Editing an antibody Fv against a bacterial RNA-binding S4 domain-containing protein

Target sequence: MPSSENETPPAQADRIDKWLWAVRVFKTRGLAADACRSGWVRVDEHAVKPAREVRAGEGVTVRQGLVTRTLRVVAIPRSRVGAKLVPEYCEELTPPGEFEQAREHRVQQVLARAPGAGRPTKRDRRALDRFLGRE

Starting heavy and light chains, each numbered sequentially: VH: EVQLVQSGGGLVQPGRSLRLSCTASGFPFSVLGLSWVRQAPGKGLEWVGFILKVEDSVTTEYAASVKGRFTISRDDSKSIAYLQMNSLKTEDTAVYYCTRRNSDSSYWGQGTLVTVSS VL: DVVMTQSPLSLPVTPGEPASISCRSSQSLLAFNGVNLLDWYLQKPGQSPQLLIYLASVRASGVPDRFSGSGSGTDFTLKISRVEAEDVGVYYCMQNLGYRQVTFGPGTKVDIK

Structure prediction before any mutation:
Amino acid sequence: MPSSENETPPAQADRIDKWLWAVRVFKTRGLAADACRSGWVRVDEHAVKPAREVRAGEGVTVRQGLVTRTLRVVAIPRSRVGAKLVPEYCEELTPPGEFEQAREHRVQQVLARAPGAGRPTKRDRRALDRFLGRE
Amino acid sequence: EVQLVQSGGGLVQPGRSLRLSCTASGFPFSVLGLSWVRQAPGKGLEWVGFILKVEDSVTTEYAASVKGRFTISRDDSKSIAYLQMNSLKTEDTAVYYCTRRNSDSSYWGQGTLVTVSS
Amino acid sequence: DVVMTQSPLSLPVTPGEPASISCRSSQSLLAFNGVNLLDWYLQKPGQSPQLLIYLASVRASGVPDRFSGSGSGTDFTLKISRVEAEDVGVYYCMQNLGYRQVTFGPGTKVDIK
Repeated sequence: MPSSENETPPAQADRIDKWLWAVRVFKTRGLAADACRSGWVRVDEHAVKPAREVRAGEGVTVRQGLVTRTLRVVAIPRSRVGAKLVPEYCEELTPPGEFEQAREHRVQQVLARAPGAGRPTKRDRRALDRFLGRE
Repeated sequence: EVQLVQSGGGLVQPGRSLRLSCTASGFPFSVLGLSWVRQAPGKGLEWVGFILKVEDSVTTEYAASVKGRFTISRDDSKSIAYLQMNSLKTEDTAVYYCTRRNSDSSYWGQGTLVTVSS
Repeated sequence: DVVMTQSPLSLPVTPGEPASISCRSSQSLLAFNGVNLLDWYLQKPGQSPQLLIYLASVRASGVPDRFSGSGSGTDFTLKISRVEAEDVGVYYCMQNLGYRQVTFGPGTKVDIK
């Protein structure tokens, strides 16, 4: 199905709750739909219903805990894709600092659970850094 | 390691055709957005076109300067993308790069010189 | 069509000096949730282009911290705090608003004087 030199790309659309699940933003389609209903998913700066269709080129904002992710729809898969293929369908435009701040906040939350905790030891921080993918 | 290795190119007369190849390794070729960018001698970078294949669907786009003359295609079994250049003009003389852009990374082939001269 | 311009087109520098390159676009590159879809590339003599900065201000992996990007909307700046000899080459800004239909600026040649 190669396009000719004069063809524009064909439009393809799907429900945003399905797309978010398919590109592994959410573990289940129900969780994606719940996020939409809770106002955590936005397109064109507006919260959207789970059935809102998205197309390639559109931007999607998803709040997941402490991180607000900014995504561009690259393509619409027919079903949930393997993790290695996600970047071919979903472009991550989230500034890296969003992820870093969320990791640091989670580290503080985990360390705050320790009884009598003051400042964490270097061993505790190194173990948490390794868990979070930090040096 | 992601690598894009190019082949083809050379000297051709105006009006003739040439096909460039770009062989990809180090990532799943079955899902590829891949672009061609050219650079005329002593000039800047100019986008030529783009191909994306998602499952059974193929999307291509071309710059106005080459639309109708150039065709981008791919052979997934060989992990190769092609730039077919027909009806070549002297102004098509350039180094041609294949390139792939992820969200935080950019990969470029080594470039292939195409010279269109009588 | 998005038109990209750069200033200056030629920038002779002395090693150790700062350098600043301006890029302007004919359309706002401010997109989803306040991100700017603007890249900076460096093409060293005889080499393919390499990514320096993406999202207007984020350094690519392995890029020294003497490089910084700033700006929003239609006006962007690349700064080199202390130019080194290895920074010689042509710097291009590139818009990615059109999704795979990109436009490069004309380039700024940085050279040692």

All structures and binding outcomes described here were computed, and none was measured in an assay.

The first round applied heavy R100G and light Y54A to the starting design, the initial template, and predicted binding was greatly reduced. Heavy R100 had formed a salt bridge with target E88, while light Y54, in the framework, only grazed target P96. The variant could not be placed reliably on the target. Losing the charge pair is a plausible cause, though removing the tyrosine ring may also have mattered.

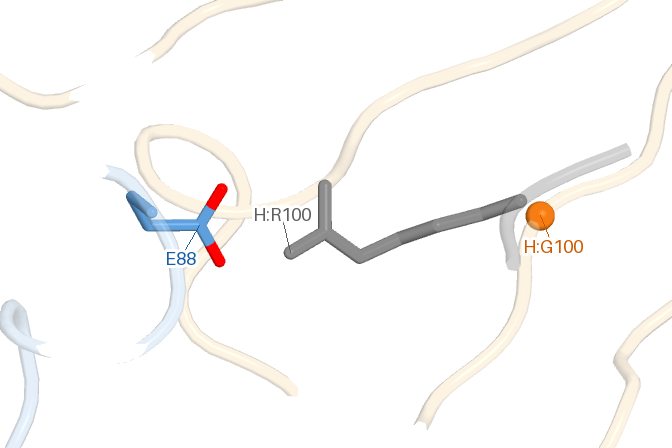
Heavy R100G near target E88, laid onto the template's pose, with the old side chain gray, the new one orange and target residues blue. Only one of the repeated predictions is pictured each time, with dashes for its possible hydrogen bonds; the text counts only contacts that most of the models share.

Round two, heavy S103G with light N96S, was disfavored by the calculation. Heavy S103 in CDR-H3 had rested against target E92, and light N96 in CDR-L3 had hydrogen-bonded through its backbone to target R72. Serine keeps those backbone atoms, but the new pose was too uncertain to show whether the bond survived or which edit was costly.

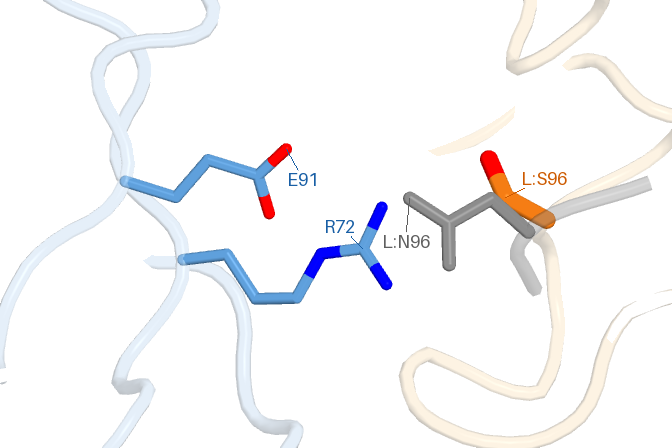
Light N96S with target R72 and E91.

Heavy D56E and light F32D, in round three, gave what was expected to be a much weaker binder, with no dependable pose. The heavy edit kept the charge that had paired with target R78. The light edit replaced a CDR-L1 ring lying against target E58, G59, T70, R72 and L93. Putting a small acid there, near E58, seems the likelier problem, although it was not tested alone.

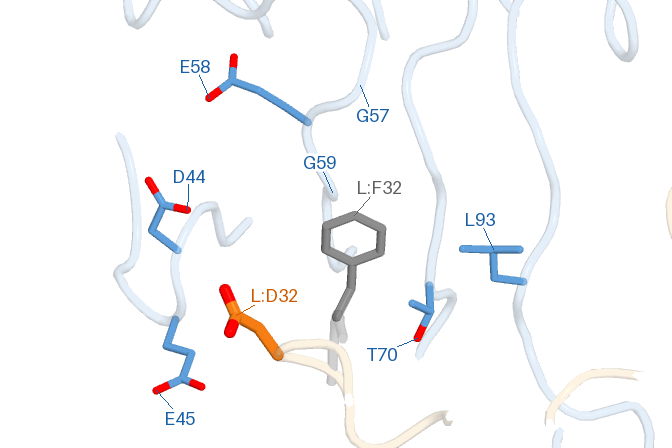
Light F32D laid onto the template's pose, with target residues including E58, G59, T70 and L93.

In round four, heavy V54S left predicted binding essentially unchanged. The CDR-H2 valine had leaned on target A75 and Y89, whereas serine only brushed A75. Elsewhere, heavy S103 gained a hydrogen bond to the backbone of target E92. The valine's nonpolar contacts appeared dispensable, but the edit was not kept.

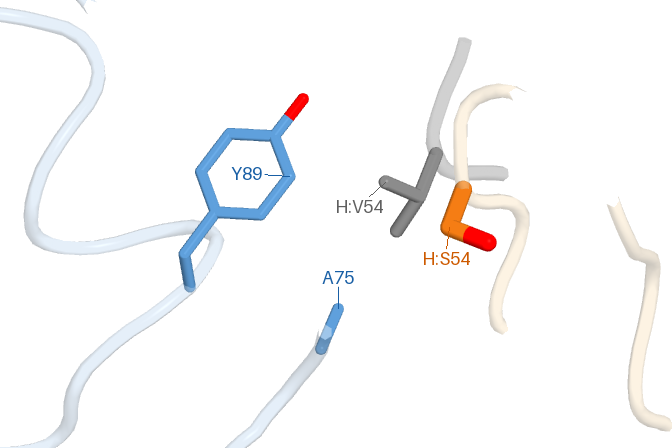
Heavy V54S with target A75 and Y89.

Round five combined heavy S57R with light A31R and was predicted to be helpful, so it became the template. Heavy S57 had skimmed target P10, and the arginine extended this faint contact to A11 and Q12. Light position 31 had no persistent partner before or after. The pose shifted: heavy S103 bonded to the backbone of target E92, light F32 left target E58, and light N33 lost its hydrogen bond and packing with target T70. These contacts do not clearly explain the gain.

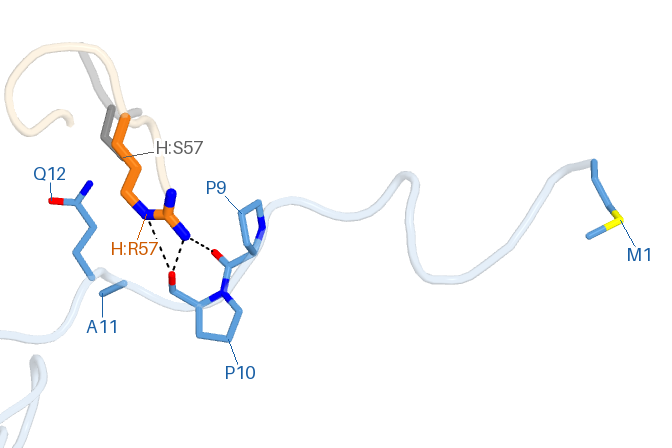
Heavy S57R with target P9, P10, A11 and Q12.

Light L37F, alone in round six, was predicted to be very damaging. The CDR-L1 leucine had sat against target L93, and with phenylalanine no trustworthy pose emerged. Both side chains are hydrophobic, so the difficulty was probably the ring's size or shape.

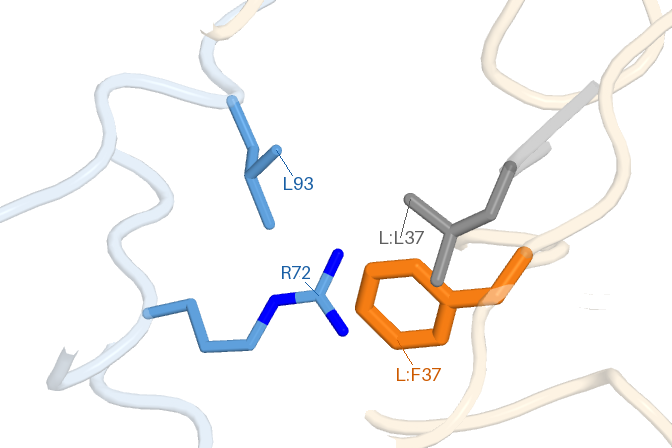
Light L37F with target R72 and L93.

Round seven, light F32Y/Y99H, sharply reduced predicted binding. Tyrosine at light 32 kept target G59 and T70 but lost R72 and L93, while histidine at light 99 met target A56 instead of V74. Heavy V31 picked up target Y89. Both edits made a ring more polar, and the lost nonpolar packing may explain the decline, though their shares cannot be separated.

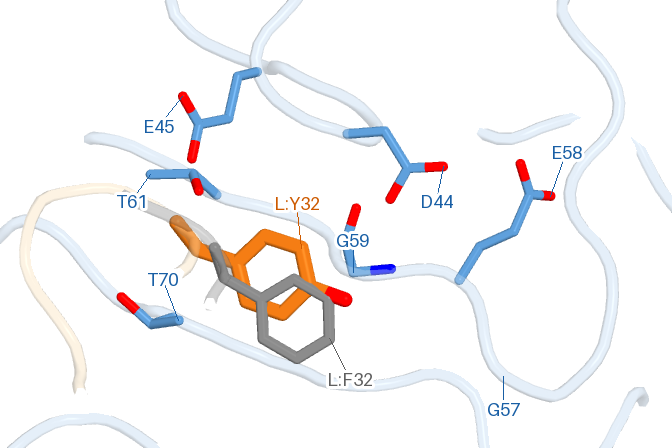
Light F32Y with target residues including E58, G59 and T70.

The calculation strongly disfavored round eight, heavy V58S with light N96Y. Heavy V58 had no lasting target contact, and light N96 had supplied its backbone bond to target R72. A bulky ring might have disturbed that arrangement, but the pose was unreliable and the heavy edit could have affected its own loop.

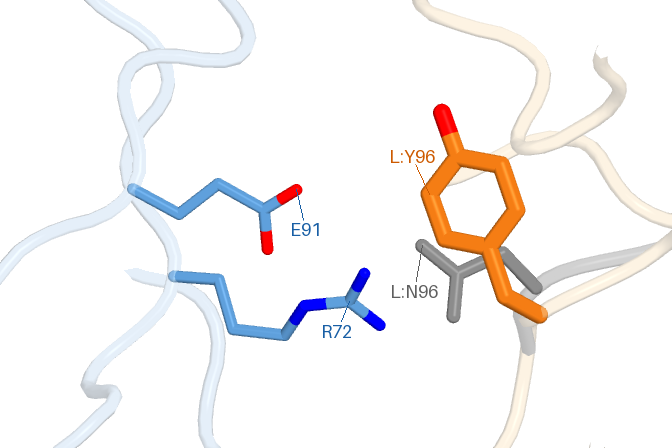
Light N96Y laid onto the template's pose, with target R72 and E91.

Heavy L52F and light L55I were predicted to be tolerated in round nine, with no real gain. Heavy L52 had grazed target V74; phenylalanine settled against target A75, which heavy V54 gave up. Isoleucine at light 55 kept target L93 and added P95. Light F32 regained target E58, and light N33 its bond to target T70. The added contacts brought no net benefit, and the template stood.

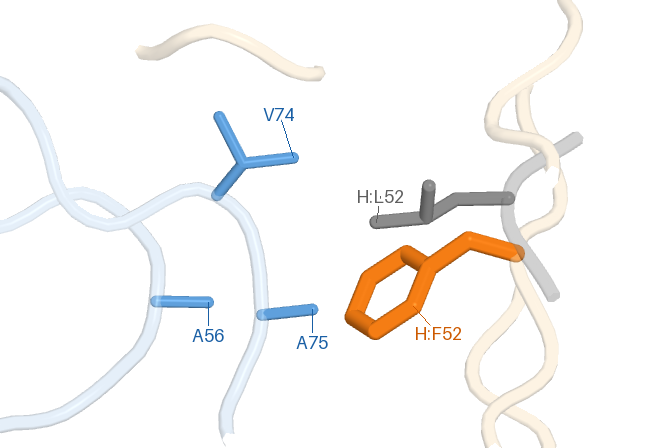
Heavy L52F with target A56, V74 and A75.

Round ten paired heavy P28L with light L97H and was predicted to be highly harmful. Heavy P28 in CDR-H1 had lightly touched target L85, and the backbone of light L97 had bonded to target R72. Either the loss of proline's rigidity or the polar ring could have unsettled a loop, but no credible pose was available to tell.

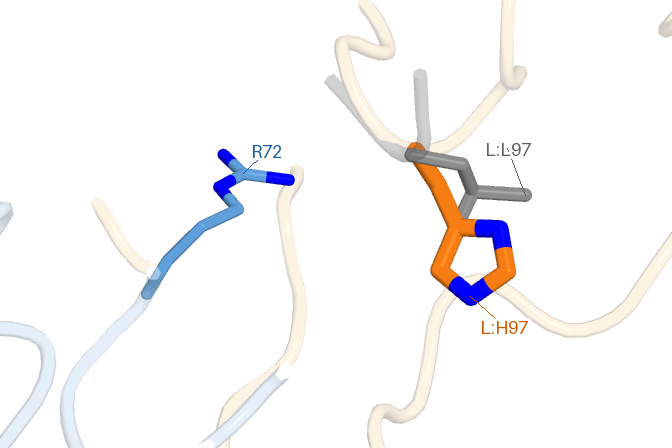
Light L97H laid onto the template's pose, with target R72.

With heavy S30I/G33Y in round eleven, predicted binding improved, and both edits joined the template. Neither CDR-H1 position held a stable target contact before or after. Light Y99 gained target G57, and heavy V54 lost target A75. The larger side chains may have shaped or steadied the loop, but the contacts leave the gain unexplained.

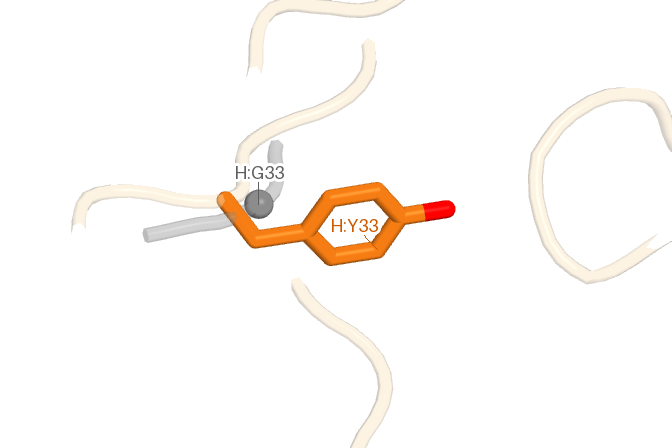
Heavy G33Y, with no target residue close enough to be drawn.

Round twelve, heavy P28D with light L97F, was expected to yield a far weaker binder. In this template heavy P28 just reached target K84, and light L97 still made its backbone bond to target R72. Aspartate might have complemented the lysine, but the variant had no well-defined pose. Because the same two positions changed as in round ten, their effects remained entangled.

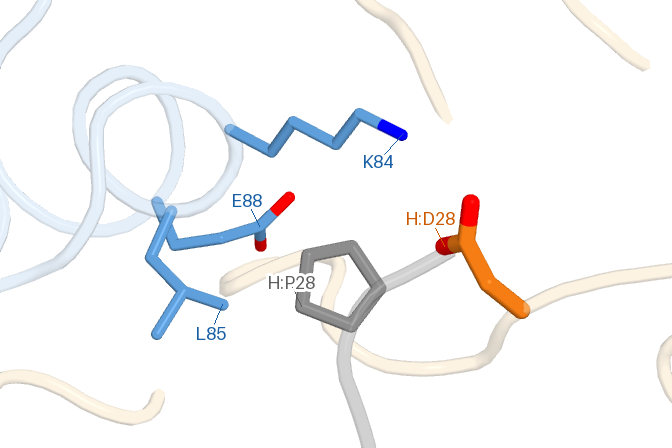
Heavy P28D laid onto the template's pose, with target K84, L85 and E88.

Light F32W/L97F, in round thirteen, was also heavily disfavored by the calculation, and its placement was uncertain. Light F32 had covered target G59, R72 and L93, a surface that might not accommodate tryptophan. However, light L97F, beside the backbone bond to target R72, was shared with the previous round and could account for both results.

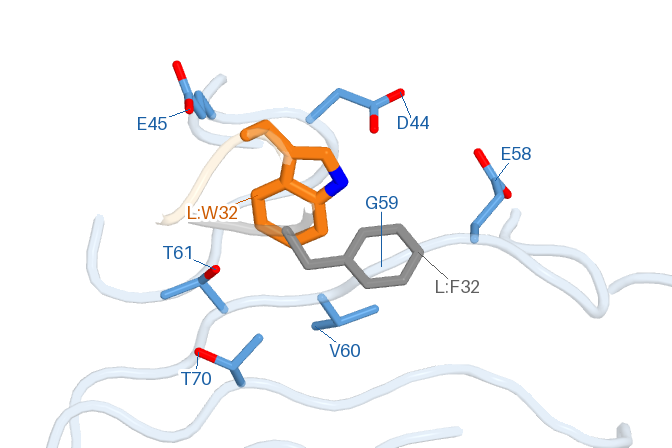
Light F32W laid onto the template's pose, with target residues including E58, G59 and T70.

Round fourteen tried light L37F on the newer template, and predicted binding again fell steeply. This time the contacts could be read. The ring kept leucine's contact with target L93 and also reached R72, while light F32 lost R72 and took up target E45 and T70. This suggests that the extra bulk displaced a neighbor from a better position.

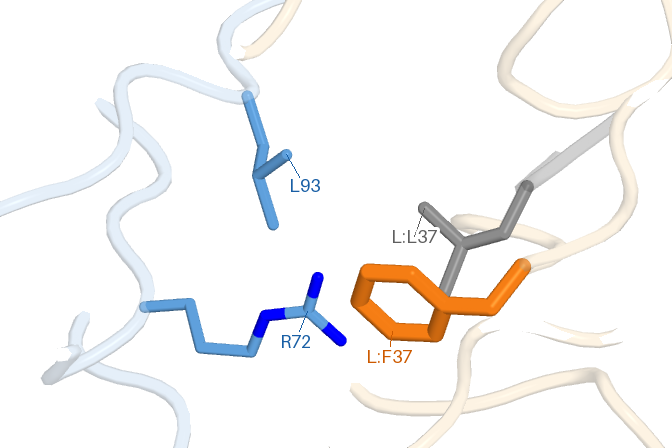
Light L37F with target R72 and L93.

Heavy I30L/L52F, in round fifteen, was predicted to be severely damaging and left the pose unresolved. Heavy I30 had no regular target partner, and heavy L52 only brushed target V74 and A75. Since L52F had been tolerated in round nine's pair, either isoleucine's shape mattered or the phenylalanine suited this template less, perhaps because of the added heavy Y33.

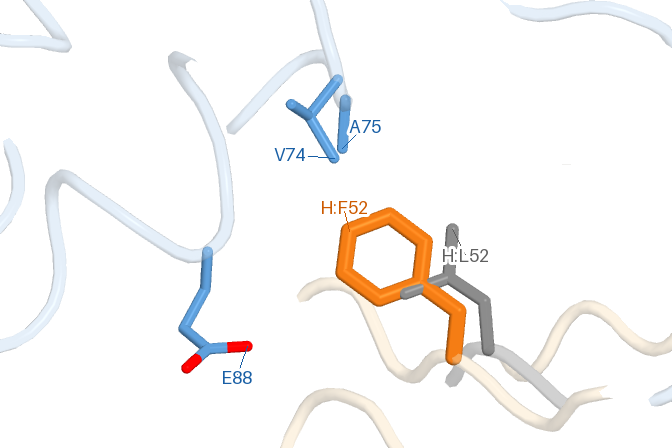
Heavy L52F with target V74, A75 and E88.

In round sixteen, light N96R was predicted to be advantageous and was kept. Arginine preserved the backbone bond to target R72 and added a salt bridge with target E91, despite bringing its positive charge near R72. Heavy Y33 also came to lie against target V74 and E88. The charge pair probably outweighed the repulsion, and neither the serine nor the tyrosine tried earlier could have offered it.

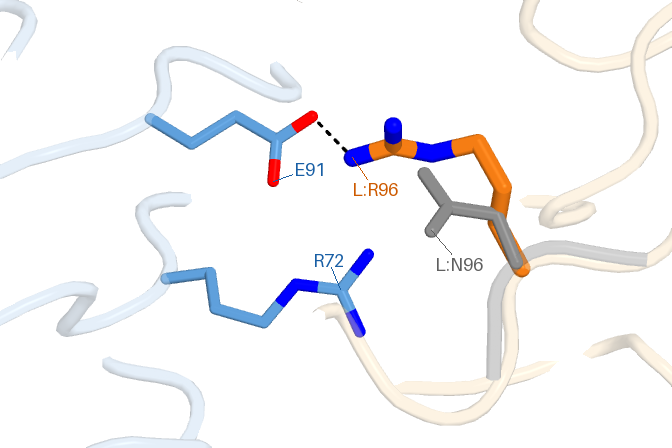
Light N96R with target R72 and E91.

That variant was the best overall, carrying heavy S30I/G33Y/S57R and light A31R/N96R. It had a confidently modelled interface and was expected to be a much stronger binder than the starting design.

Its sequences: VH: EVQLVQSGGGLVQPGRSLRLSCTASGFPFIVLYLSWVRQAPGKGLEWVGFILKVEDRVTTEYAASVKGRFTISRDDSKSIAYLQMNSLKTEDTAVYYCTRRNSDSSYWGQGTLVTVSS VL: DVVMTQSPLSLPVTPGEPASISCRSSQSLLRFNGVNLLDWYLQKPGQSPQLLIYLASVRASGVPDRFSGSGSGTDFTLKISRVEAEDVGVYYCMQRLGYRQVTFGPGTKVDIK

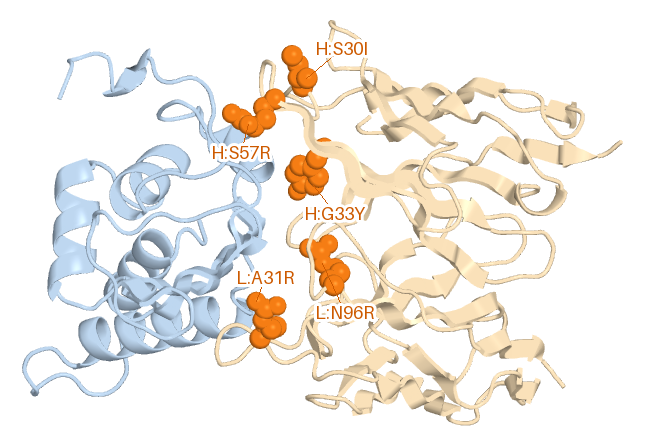
The whole final complex, with the target pale blue, the binder pale orange and side chains that differ from the start as orange spheres.

Against this target, the predictions favored nonpolar packing flanked by complementary charges. Arginine at light 96, facing target E91, had the clearest support as an improvement. The best design also paired heavy R100 with target E88 and heavy E55 with target R78, and its backbone at light 96 and 97 held target R72. Around target L93, the calculation preferred leucine to phenylalanine at light 37 and accepted either leucine or isoleucine at light 55. Phenylalanine at light 32 and tyrosine at light 99 and heavy 33 supplied the aromatic contacts around target G59, R72 and V74, while heavy 54 tolerated a small polar side chain.

The predictions argued most directly against extra bulk at light 37. They also disfavored every variant that replaced light F32, L97 or Y99, or heavy P28 or R100, although those edits always came in pairs. Heavy S30I/G33Y and the arginines at heavy 57 and light 31 were likewise favored only as pairs, with no single edit shown to be responsible.